# Side-chain requirements for a nanobody against a GntR family regulator

The surface covered by the binder is largely helical and changes character along its length. Leucines and a histidine at one end give way to a cluster of arginines and two acidic residues, and a separate helical segment supplies a further contact. It belongs to a GntR family transcriptional regulator from Actinomycetes, possibly represented here by a single domain.

Target sequence: MLFRVDVAAAEPLADQIAAQVRGGIMRGELAAGERLPAARELADVLDVNLHTVLRAYARLRDEDLIELRRGRGAVVRGDADAARLRLAELAREFVREARRQGLGETEMLEIVREARP

Starting nanobody (VHH): QVQLQESGGGSVQAGGSLRLSCVASGSTSRINVMDWYRQAPGKQRELVAGILSDGITSYGDFVKGRFTISRDNAKNTVYLQMDSLKPEDTAVYYCAAEVRISAYGYPRYWGHGTQVTVSS

The predicted pose of the binder on its target:
Amino acid sequence: MLFRVDVAAAEPLADQIAAQVRGGIMRGELAAGERLPAARELADVLDVNLHTVLRAYARLRDEDLIELRRGRGAVVRGDADAARLRLAELAREFVREARRQGLGETEMLEIVREARP
Amino acid sequence: QVQLQESGGGSVQAGGSLRLSCVASGSTSRINVMDWYRQAPGKQRELVAGILSDGITSYGDFVKGRFTISRDNAKNTVYLQMDSLKPEDTAVYYCAAEVRISAYGYPRYWGHGTQVTVSS
Repeated sequence: MLFRVDVAAAEPLADQIAAQVRGGIMRGELAAGERLPAARELADVLDVNLHTVLRAYARLRDEDLIELRRGRGAVVRGDADAARLRLAELAREFVREARRQGLGETEMLEIVREARP
Repeated sequence: QVQLQESGGGSVQAGGSLRLSCVASGSTSRINVMDWYRQAPGKQRELVAGILSDGITSYGDFVKGRFTISRDNAKNTVYLQMDSLKPEDTAVYYCAAEVRISAYGYPRYWGHGTQVTVSS
């Protein structure tokens, strides 16, 4: 899997890296047990600070998508759930669009309730 | 909510050392990264060092082995040991913590900053 960053984009670099890993898991490009690049290696390739990559990896660990192990790098968890991840990403997209339109939390929840069959 | 309080700043001659401390309080169980940043007058805030909750550390390029970040989980405290200080290190140093509050929320909380002044 190839990683890219856009330093000119408004989205923080750590968010961009994390989103690419989530996408790879959702699409089946990253399998359970698969090793991500070592954080220093990825930082060198992308020409970003090591801290940026480590923040992205820390978020993915906290989301239960990867394990971070000193000396072993980052590994996709065996229990990573692509279906649950797809729902989380759809929710993120929904909230972003709703915020762009000026909607508050109450309005967002009502839209979700109305989407029920 | 996380509150951060820095201490340990001051004035020192070039070549000297200082140890900064940052105590985190409040809802600290979901902190995933704690960092030190610095900002000199007229410059943008820049990363000095960061430490993940599992102890993995990283440093800004300018550090070149002169600074060491560490943590004491029992005291919810992160330290920055600064050795071989140069006048260029003169800045306000800020502690920051990234906290996961939801699947989408990783807000950063900032301390008020502590002044470090290195005279030639």

Residues are numbered sequentially along each chain, not by an antibody scheme. All structures and changes in binding are computational predictions, not measurements.

Initially, the binder's CDR2 lies against target Leu50, His51, Leu54, Ala58 and Arg61. CDR1 reaches target His51, Arg55 and Asp62, while CDR3 spans Arg55 to Glu63 and extends to Arg92. Each trial mutates the best design so far, called the reference, and is compared with it.

## 1. Ser58→Tyr

Replacing Ser58 in CDR2 with tyrosine increases predicted affinity. The serine touches target Leu50 and hydrogen-bonds to His51, whereas the tyrosine rests against His51 and Leu54. Binder Asp35 also loses its hydrogen bond to target His51, and binder Glu98 its salt bridge to Arg55. The ring's broader nonpolar surface may compensate in this background. Tyr58 enters the reference.

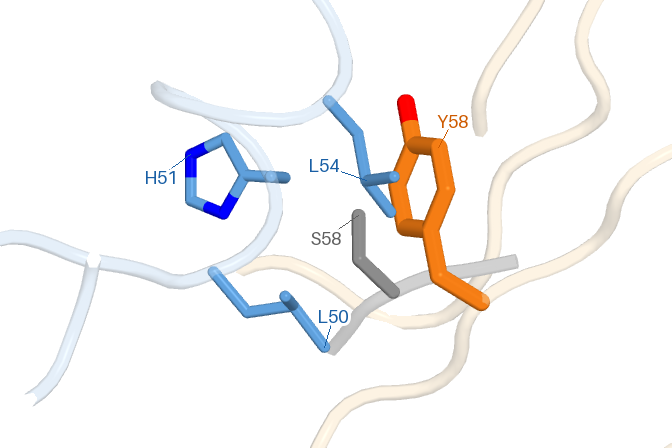
Ser58→Tyr beside target Leu50, His51 and Leu54, with the old side chain gray, the new one orange and target residues blue. Each close-up shows one of several predicted models, with close polar atoms joined by dashes; the discussion ignores those that don't recur across predictions.

## 2. Asn32→Tyr

With tyrosine in place of CDR1 Asn32, predicted affinity decreases sharply. The asparagine sits against target Ala58 and hydrogen-bonds to Arg61, but the variant cannot be placed reliably on the target. A bulky, rigid ring may not fit so close to the helix.

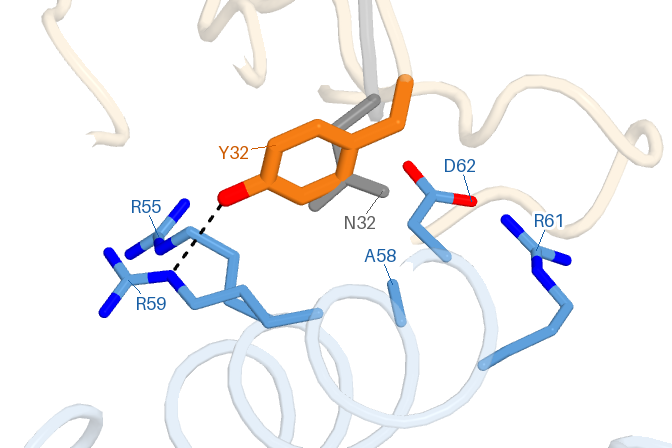
Asn32→Tyr with target Arg55, Ala58, Arg59, Arg61 and Asp62.

## 3. Tyr58→Ser and Tyr104→Ser

Changing both Tyr58 and CDR3 Tyr104 to serine decreases predicted affinity. Binder Ser58 recovers its original contacts, and the bonds lost by binder Asp35 and Glu98 return. At position 104, the tyrosine lies against target Arg22 and Arg92, while serine keeps no stable contact. Lost packing is a plausible cause, though its division between the two sites is unknown.

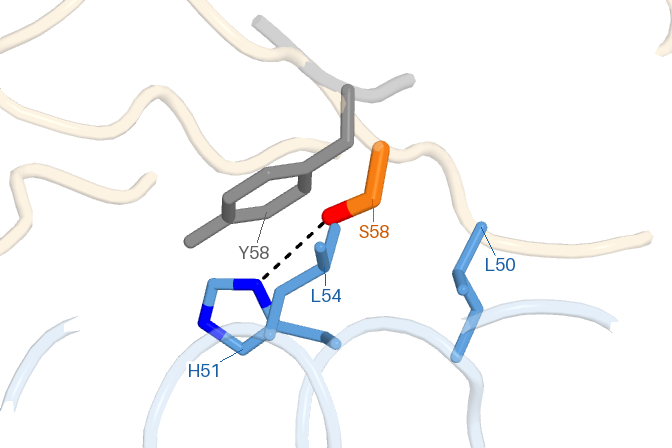
Tyr58→Ser beside target Leu50, His51 and Leu54.

## 4. Asp54→Ser and Tyr106→Ser

Serines at CDR2 position 54 and CDR3 position 106 bring a large decrease in predicted affinity, with no dependable binding mode. In the reference, binder Asp54 forms a salt bridge with target Arg61. Binder Tyr106 lies along target Arg59 and hydrogen-bonds to its backbone and to Glu63. Serine offers neither the charge nor the reach, so either mutation could be responsible.

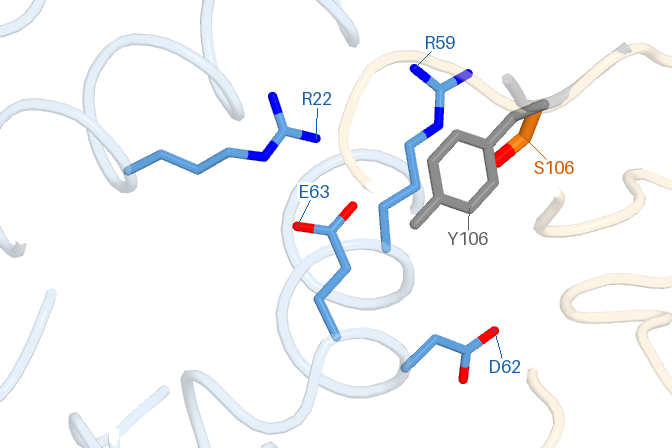
Tyr106→Ser, laid onto the reference pose, with target Arg22, Arg59, Asp62 and Glu63.

## 5. Glu98→Asp

Predicted affinity decreases when CDR3 Glu98 is shortened to aspartate. The glutamate pairs with target Arg59; the aspartate pairs with target Arg99 instead, and the nanobody adopts a different pose. Since the charge is unchanged, the original salt bridge probably depends on side-chain length.

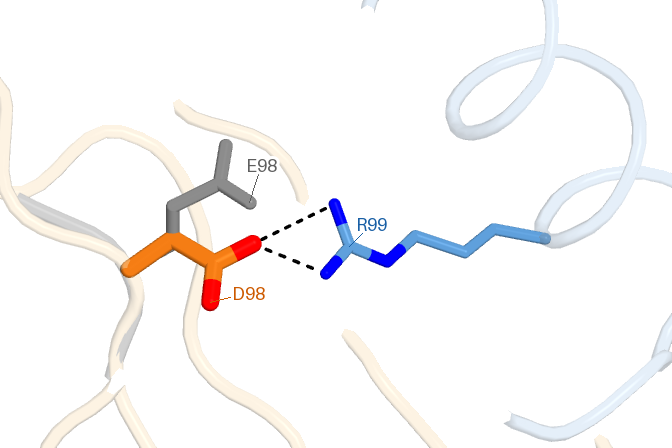
Glu98→Asp with target Arg99, the old binder laid onto the new pose.

## 6. Asn32→Pro and Tyr106→Ser

Combining Asn32→Pro with Tyr106→Ser decreases predicted affinity greatly and leaves the pose uncertain. Proline cannot reproduce the asparagine's side-chain hydrogen bonding near target Arg61, and it constrains the CDR1 backbone. Serine again removes the ring that spans target Arg59 and Glu63. The two effects cannot be separated.

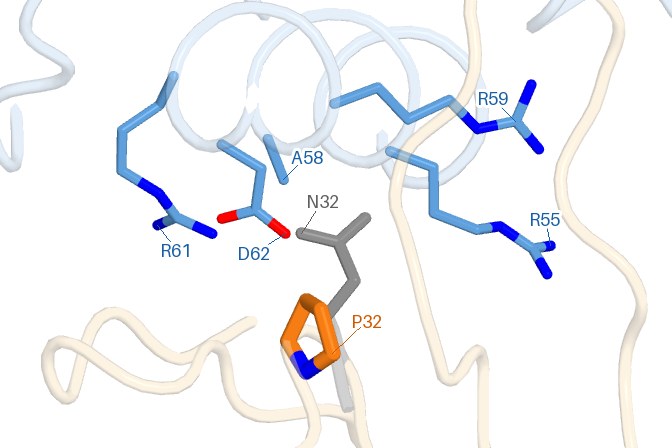
Asn32→Pro, laid onto the reference pose, with target Ala58, Arg61 and Asp62.

## 7. Tyr106→Arg and Arg108→Ala

The CDR3 mutations Tyr106→Arg and Arg108→Ala together cause a steep decrease in predicted affinity. No convincing complex emerges. Alanine removes a positive charge near target Arg55, but the new arginine would put one beside target Arg59, where the tyrosine packs. Repulsion there is possible, although neither mutation is isolated.

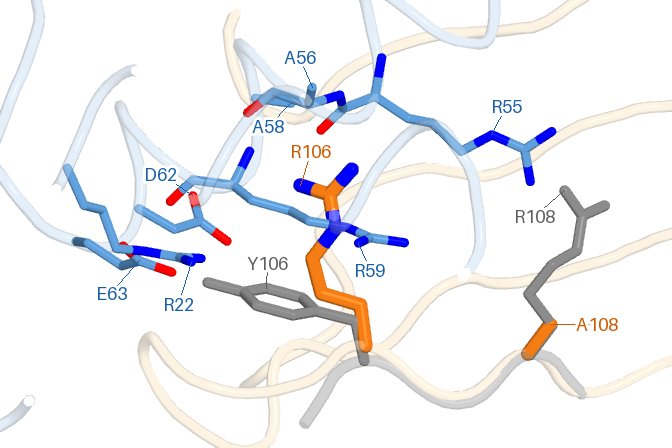
Tyr106→Arg and Arg108→Ala, laid onto the reference pose, with target Arg55, Arg59 and Glu63.

## 8. Tyr58→Ala and Tyr104→Ser

With alanine at position 58 and serine at 104, predicted affinity decreases. Binder Ala58 touches target Leu50 and His51 but misses Leu54, and binder Ser104 retains Arg92 but not Arg22. Binder Asp35 and Glu98 regain their bonds to target His51 and Arg55, while binder Tyr106 loses its backbone partner at Arg59. As in trial 3, the recovered bonds apparently do not offset removing both rings.

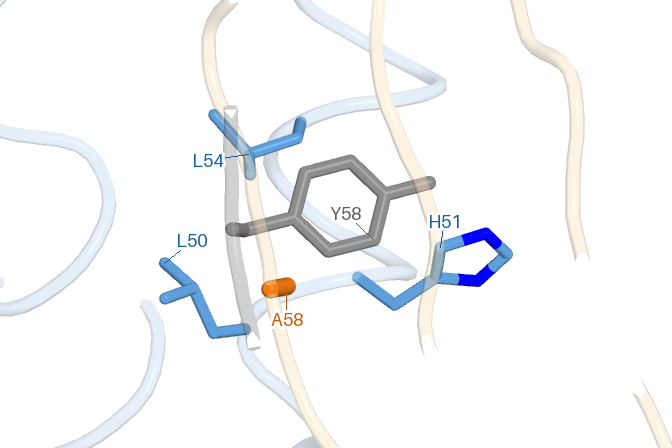
Tyr58→Ala beside target Leu50, His51 and Leu54.

## 9. Arg100→Asn and Arg108→Ala

Replacing CDR3 Arg100 with asparagine and Arg108 with alanine strongly decreases predicted affinity, and the binder's placement becomes unreliable. Binder Arg100 hydrogen-bonds to the backbone of target Asp62 and rests on Glu63. A short, neutral asparagine seems less suited to this acidic patch, but the loss of binder Arg108 may also contribute.

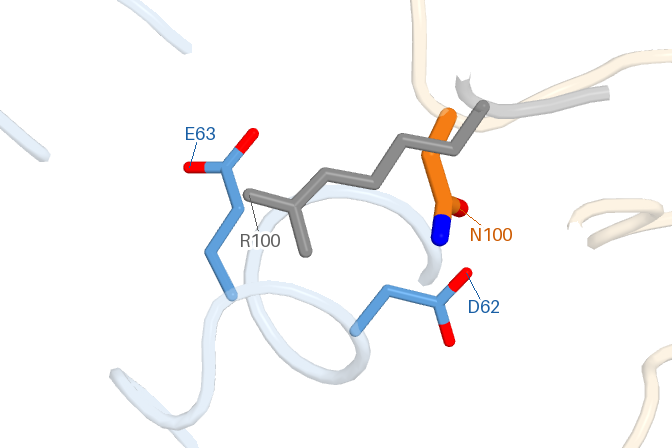
Arg100→Asn, laid onto the reference pose, with target Asp62 and Glu63.

## 10. Asn32→Tyr and Tyr104→Met

A large decrease in predicted affinity follows Asn32→Tyr combined with Tyr104→Met. The original residues contact target Ala58 and Arg61, and Arg22 and Arg92, respectively; the variant has no well-defined pose. Binder Tyr32 has this effect alone, so little can be learned about the methionine.

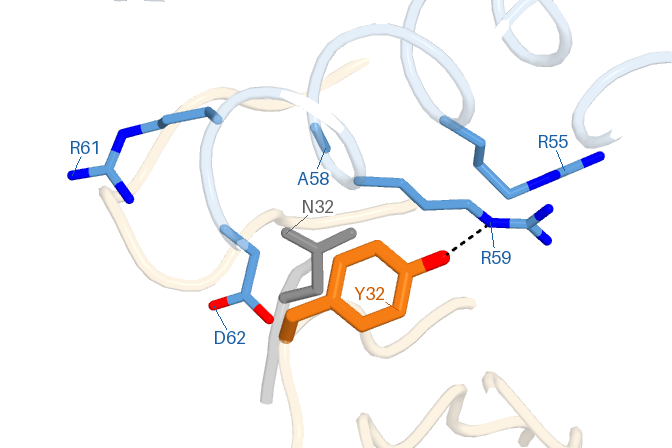
Asn32→Tyr with target Arg55, Ala58, Arg59, Arg61 and Asp62.

## 11. Arg108→Gly

On its own, Arg108→Gly decreases predicted affinity. The binder's arginine lies near target Arg55, an apparently repulsive arrangement, and glycine makes no lasting contact. These contacts do not explain the result. Glycine may loosen CDR3, or the arginine may help to shape the loop.

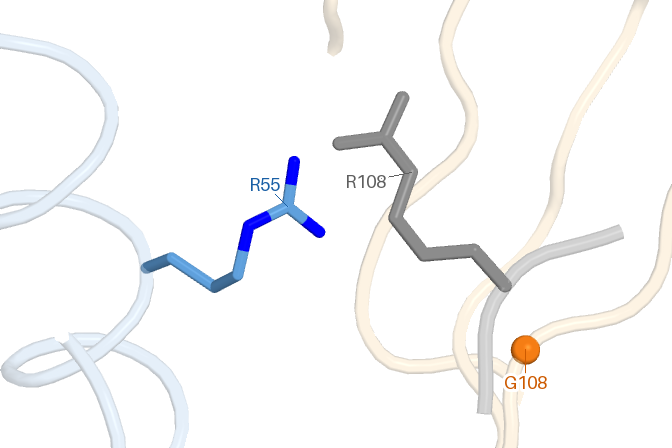
Arg108→Gly near target Arg55.

## 12. Asn32→Lys

Lysine in place of Asn32 decreases predicted affinity substantially. It gives up the contacts with target Ala58 and Arg61 for a salt bridge to Asp62. Binder Glu98 gains target Arg55 and binder Tyr104 reaches Glu63, but hydrogen bonds from binder Ser53 to Arg61 and from binder Tyr106 to the Arg59 backbone disappear. A long cation among the target's arginines may disturb more than its salt bridge repays.

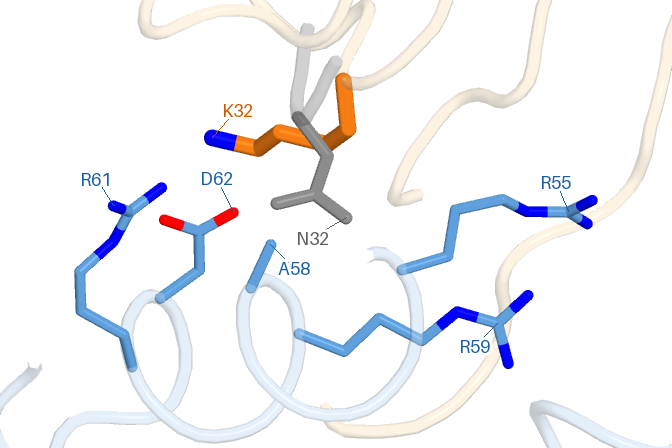
Asn32→Lys with target Ala58, Arg59, Arg61 and Asp62.

## 13. Val33→Asp and Glu98→Asp

Aspartates at CDR1 position 33 and CDR3 position 98 decrease predicted affinity markedly, leaving no trustworthy pose. Binder Val33 normally lies against target Arg55, and binder Glu98 pairs with Arg59. Added negative charge might seem to suit these arginines, but it replaces a nonpolar contact and accompanies a shortening that is already unfavorable alone.

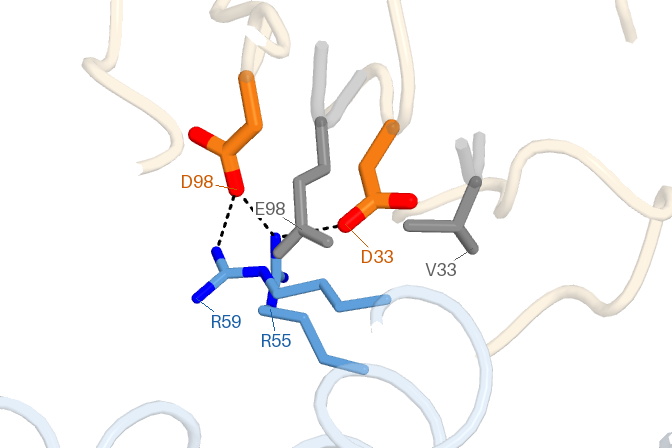
Val33→Asp and Glu98→Asp with target Arg55 and Arg59.

## 14. Asn32→Tyr and Ala103→Gly

When Asn32→Tyr is paired with Ala103→Gly in CDR3, predicted affinity decreases sharply. The variant finds no secure orientation. Binder Ala103 only grazes target Glu63, and replacing the asparagine next to target Ala58 and Arg61 is enough to account for the outcome. Any extra flexibility from glycine provides no rescue.

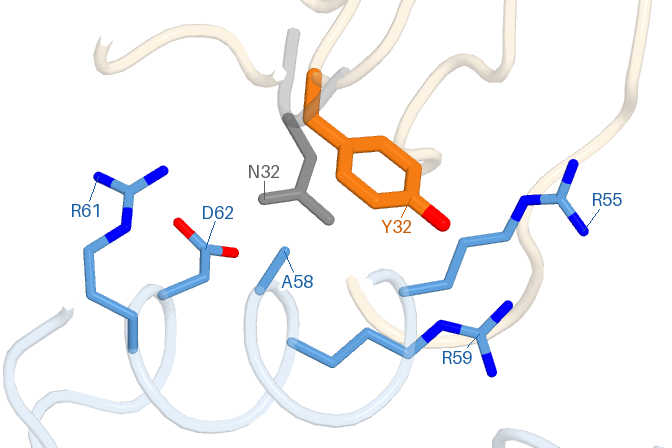
Asn32→Tyr with target Arg55, Ala58, Arg59, Arg61 and Asp62.

## 15. Asn32→Leu and Asp54→Glu

Leucine at position 32 together with glutamate at 54 increases predicted affinity. Binder Leu32 gives up the hydrogen bond to target Arg61 but fits against Ala58, Arg59 and Asp62. Binder Glu54 keeps the salt bridge to target Arg61 and adds packing against that residue and Leu68. Elsewhere, binder Arg100 gains a salt bridge to target Asp62, and binder Tyr106 loses its bond to the Arg59 backbone. Either site's extra packing could explain the gain, and both mutations are carried forward.

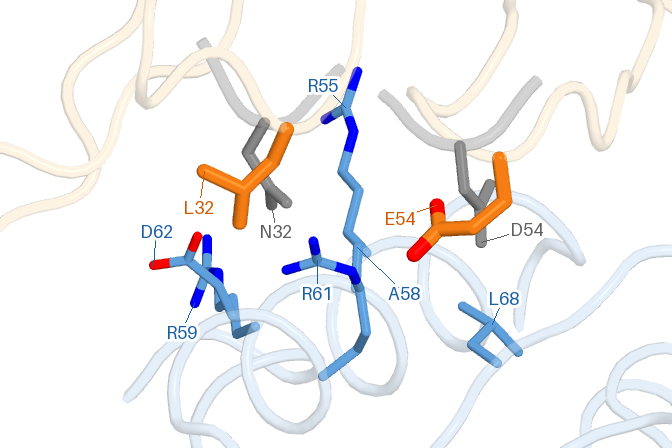
Asn32→Leu and Asp54→Glu with target Ala58, Arg59, Arg61, Asp62 and Leu68.

## 16. Tyr58→Ser

Restoring Ser58 leaves predicted affinity essentially unchanged. The serine touches target Leu50 and His51 instead of His51 and Leu54, and binder Asp35 again hydrogen-bonds to His51. The two arrangements appear comparable here, so the advantage of tyrosine in trial 1 seems to depend on context. The reference keeps Tyr58.

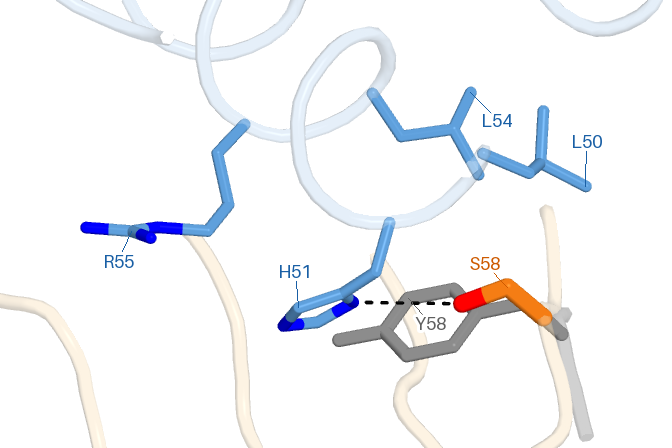
Tyr58→Ser with target Leu50, His51, Leu54 and Arg55.

## 17. Leu32→Ser and Tyr104→Leu

Predicted affinity increases with Leu32→Ser and Tyr104→Leu. Binder Ser32 exchanges the leucine's packing for hydrogen bonds, one through its backbone to target Arg61 and another to Asp62. Binder Leu104 maintains the tyrosine's contact with target Arg92. Binder Glu98 now packs against target Arg55 and binder Tyr106 regains the Arg59 backbone, although binder Arg100 loses its salt bridge to Asp62. A small polar residue may seat CDR1 more closely, but neither mutation can be credited alone. Both join the reference.

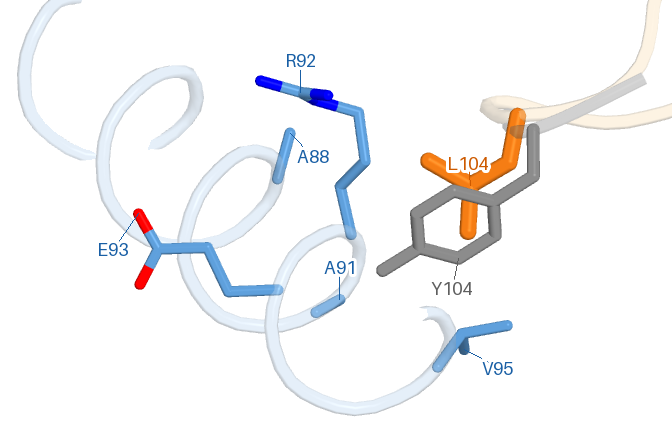
Tyr104→Leu with target Ala88, Ala91, Arg92 and Val95.

## 18. Glu54→Asp and Tyr58→Ser

Reverting to Asp54 and Ser58 produces a large decrease in predicted affinity. The aspartate keeps the salt bridge to target Arg61 but loses the packing on Arg61 and Leu68. The serine trades the ring's contacts for a hydrogen bond to target His51. Both hydrogen bonds of binder Ser32 vanish, as does the packing of binder Glu98 on target Arg55. Trial 16 suggests that the shorter acid matters more, though the background differs. The reference stands.

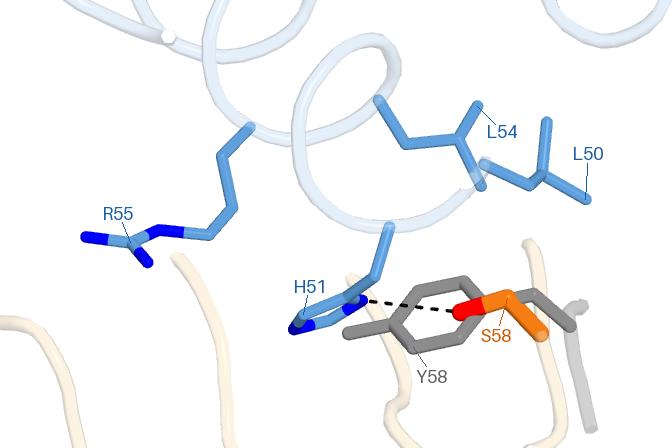
Tyr58→Ser with target Leu50, His51, Leu54 and Arg55.

## The resulting design

The best design comes from trial 17 and differs from the start by Asn32→Ser, Asp54→Glu, Ser58→Tyr and Tyr104→Leu. Its predicted affinity is far higher than that of the starting nanobody, and its modelled interface is moderately confident.

Final sequence: QVQLQESGGGSVQAGGSLRLSCVASGSTSRISVMDWYRQAPGKQRELVAGILSEGITYYGDFVKGRFTISRDNAKNTVYLQMDSLKPEDTAVYYCAAEVRISALGYPRYWGHGTQVTVSS

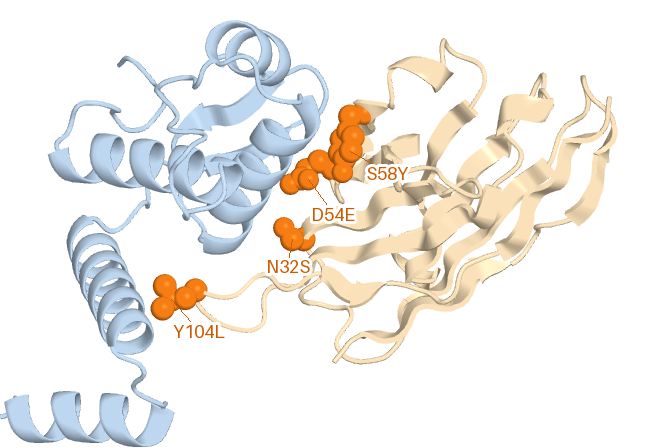
The final complex, with the target pale blue, the binder pale orange and side chains that differ from the start as orange spheres.

## What the target asks of a binder

The predictions favor long acidic side chains opposite the target's arginines: binder Glu98 against Arg55 and Arg59, and binder Glu54 against Arg61 and neighboring Leu68. They also favor retaining binder Tyr106 across target Arg59 and Glu63, Arg100 at the acidic patch and Val33 on Arg55, although these positions are changed only in pairs.

Binder position 32 appears to need a small or medium uncharged side chain, with serine in the best design and leucine or asparagine tolerated. At position 104, leucine or tyrosine supplies packing on target Arg92. Tyrosine at 58 covers target His51 and Leu54, though serine can match it in one background.

The predictions argue against tyrosine or lysine at binder position 32, aspartate at 98 and glycine at 108. Proline at 32 and serine at 104 or 106 are also suspect, on the evidence of paired mutations. Across this surface, charge matching alone appears insufficient: the favored side chains also have the length and shape to pack while preserving neighboring hydrogen bonds.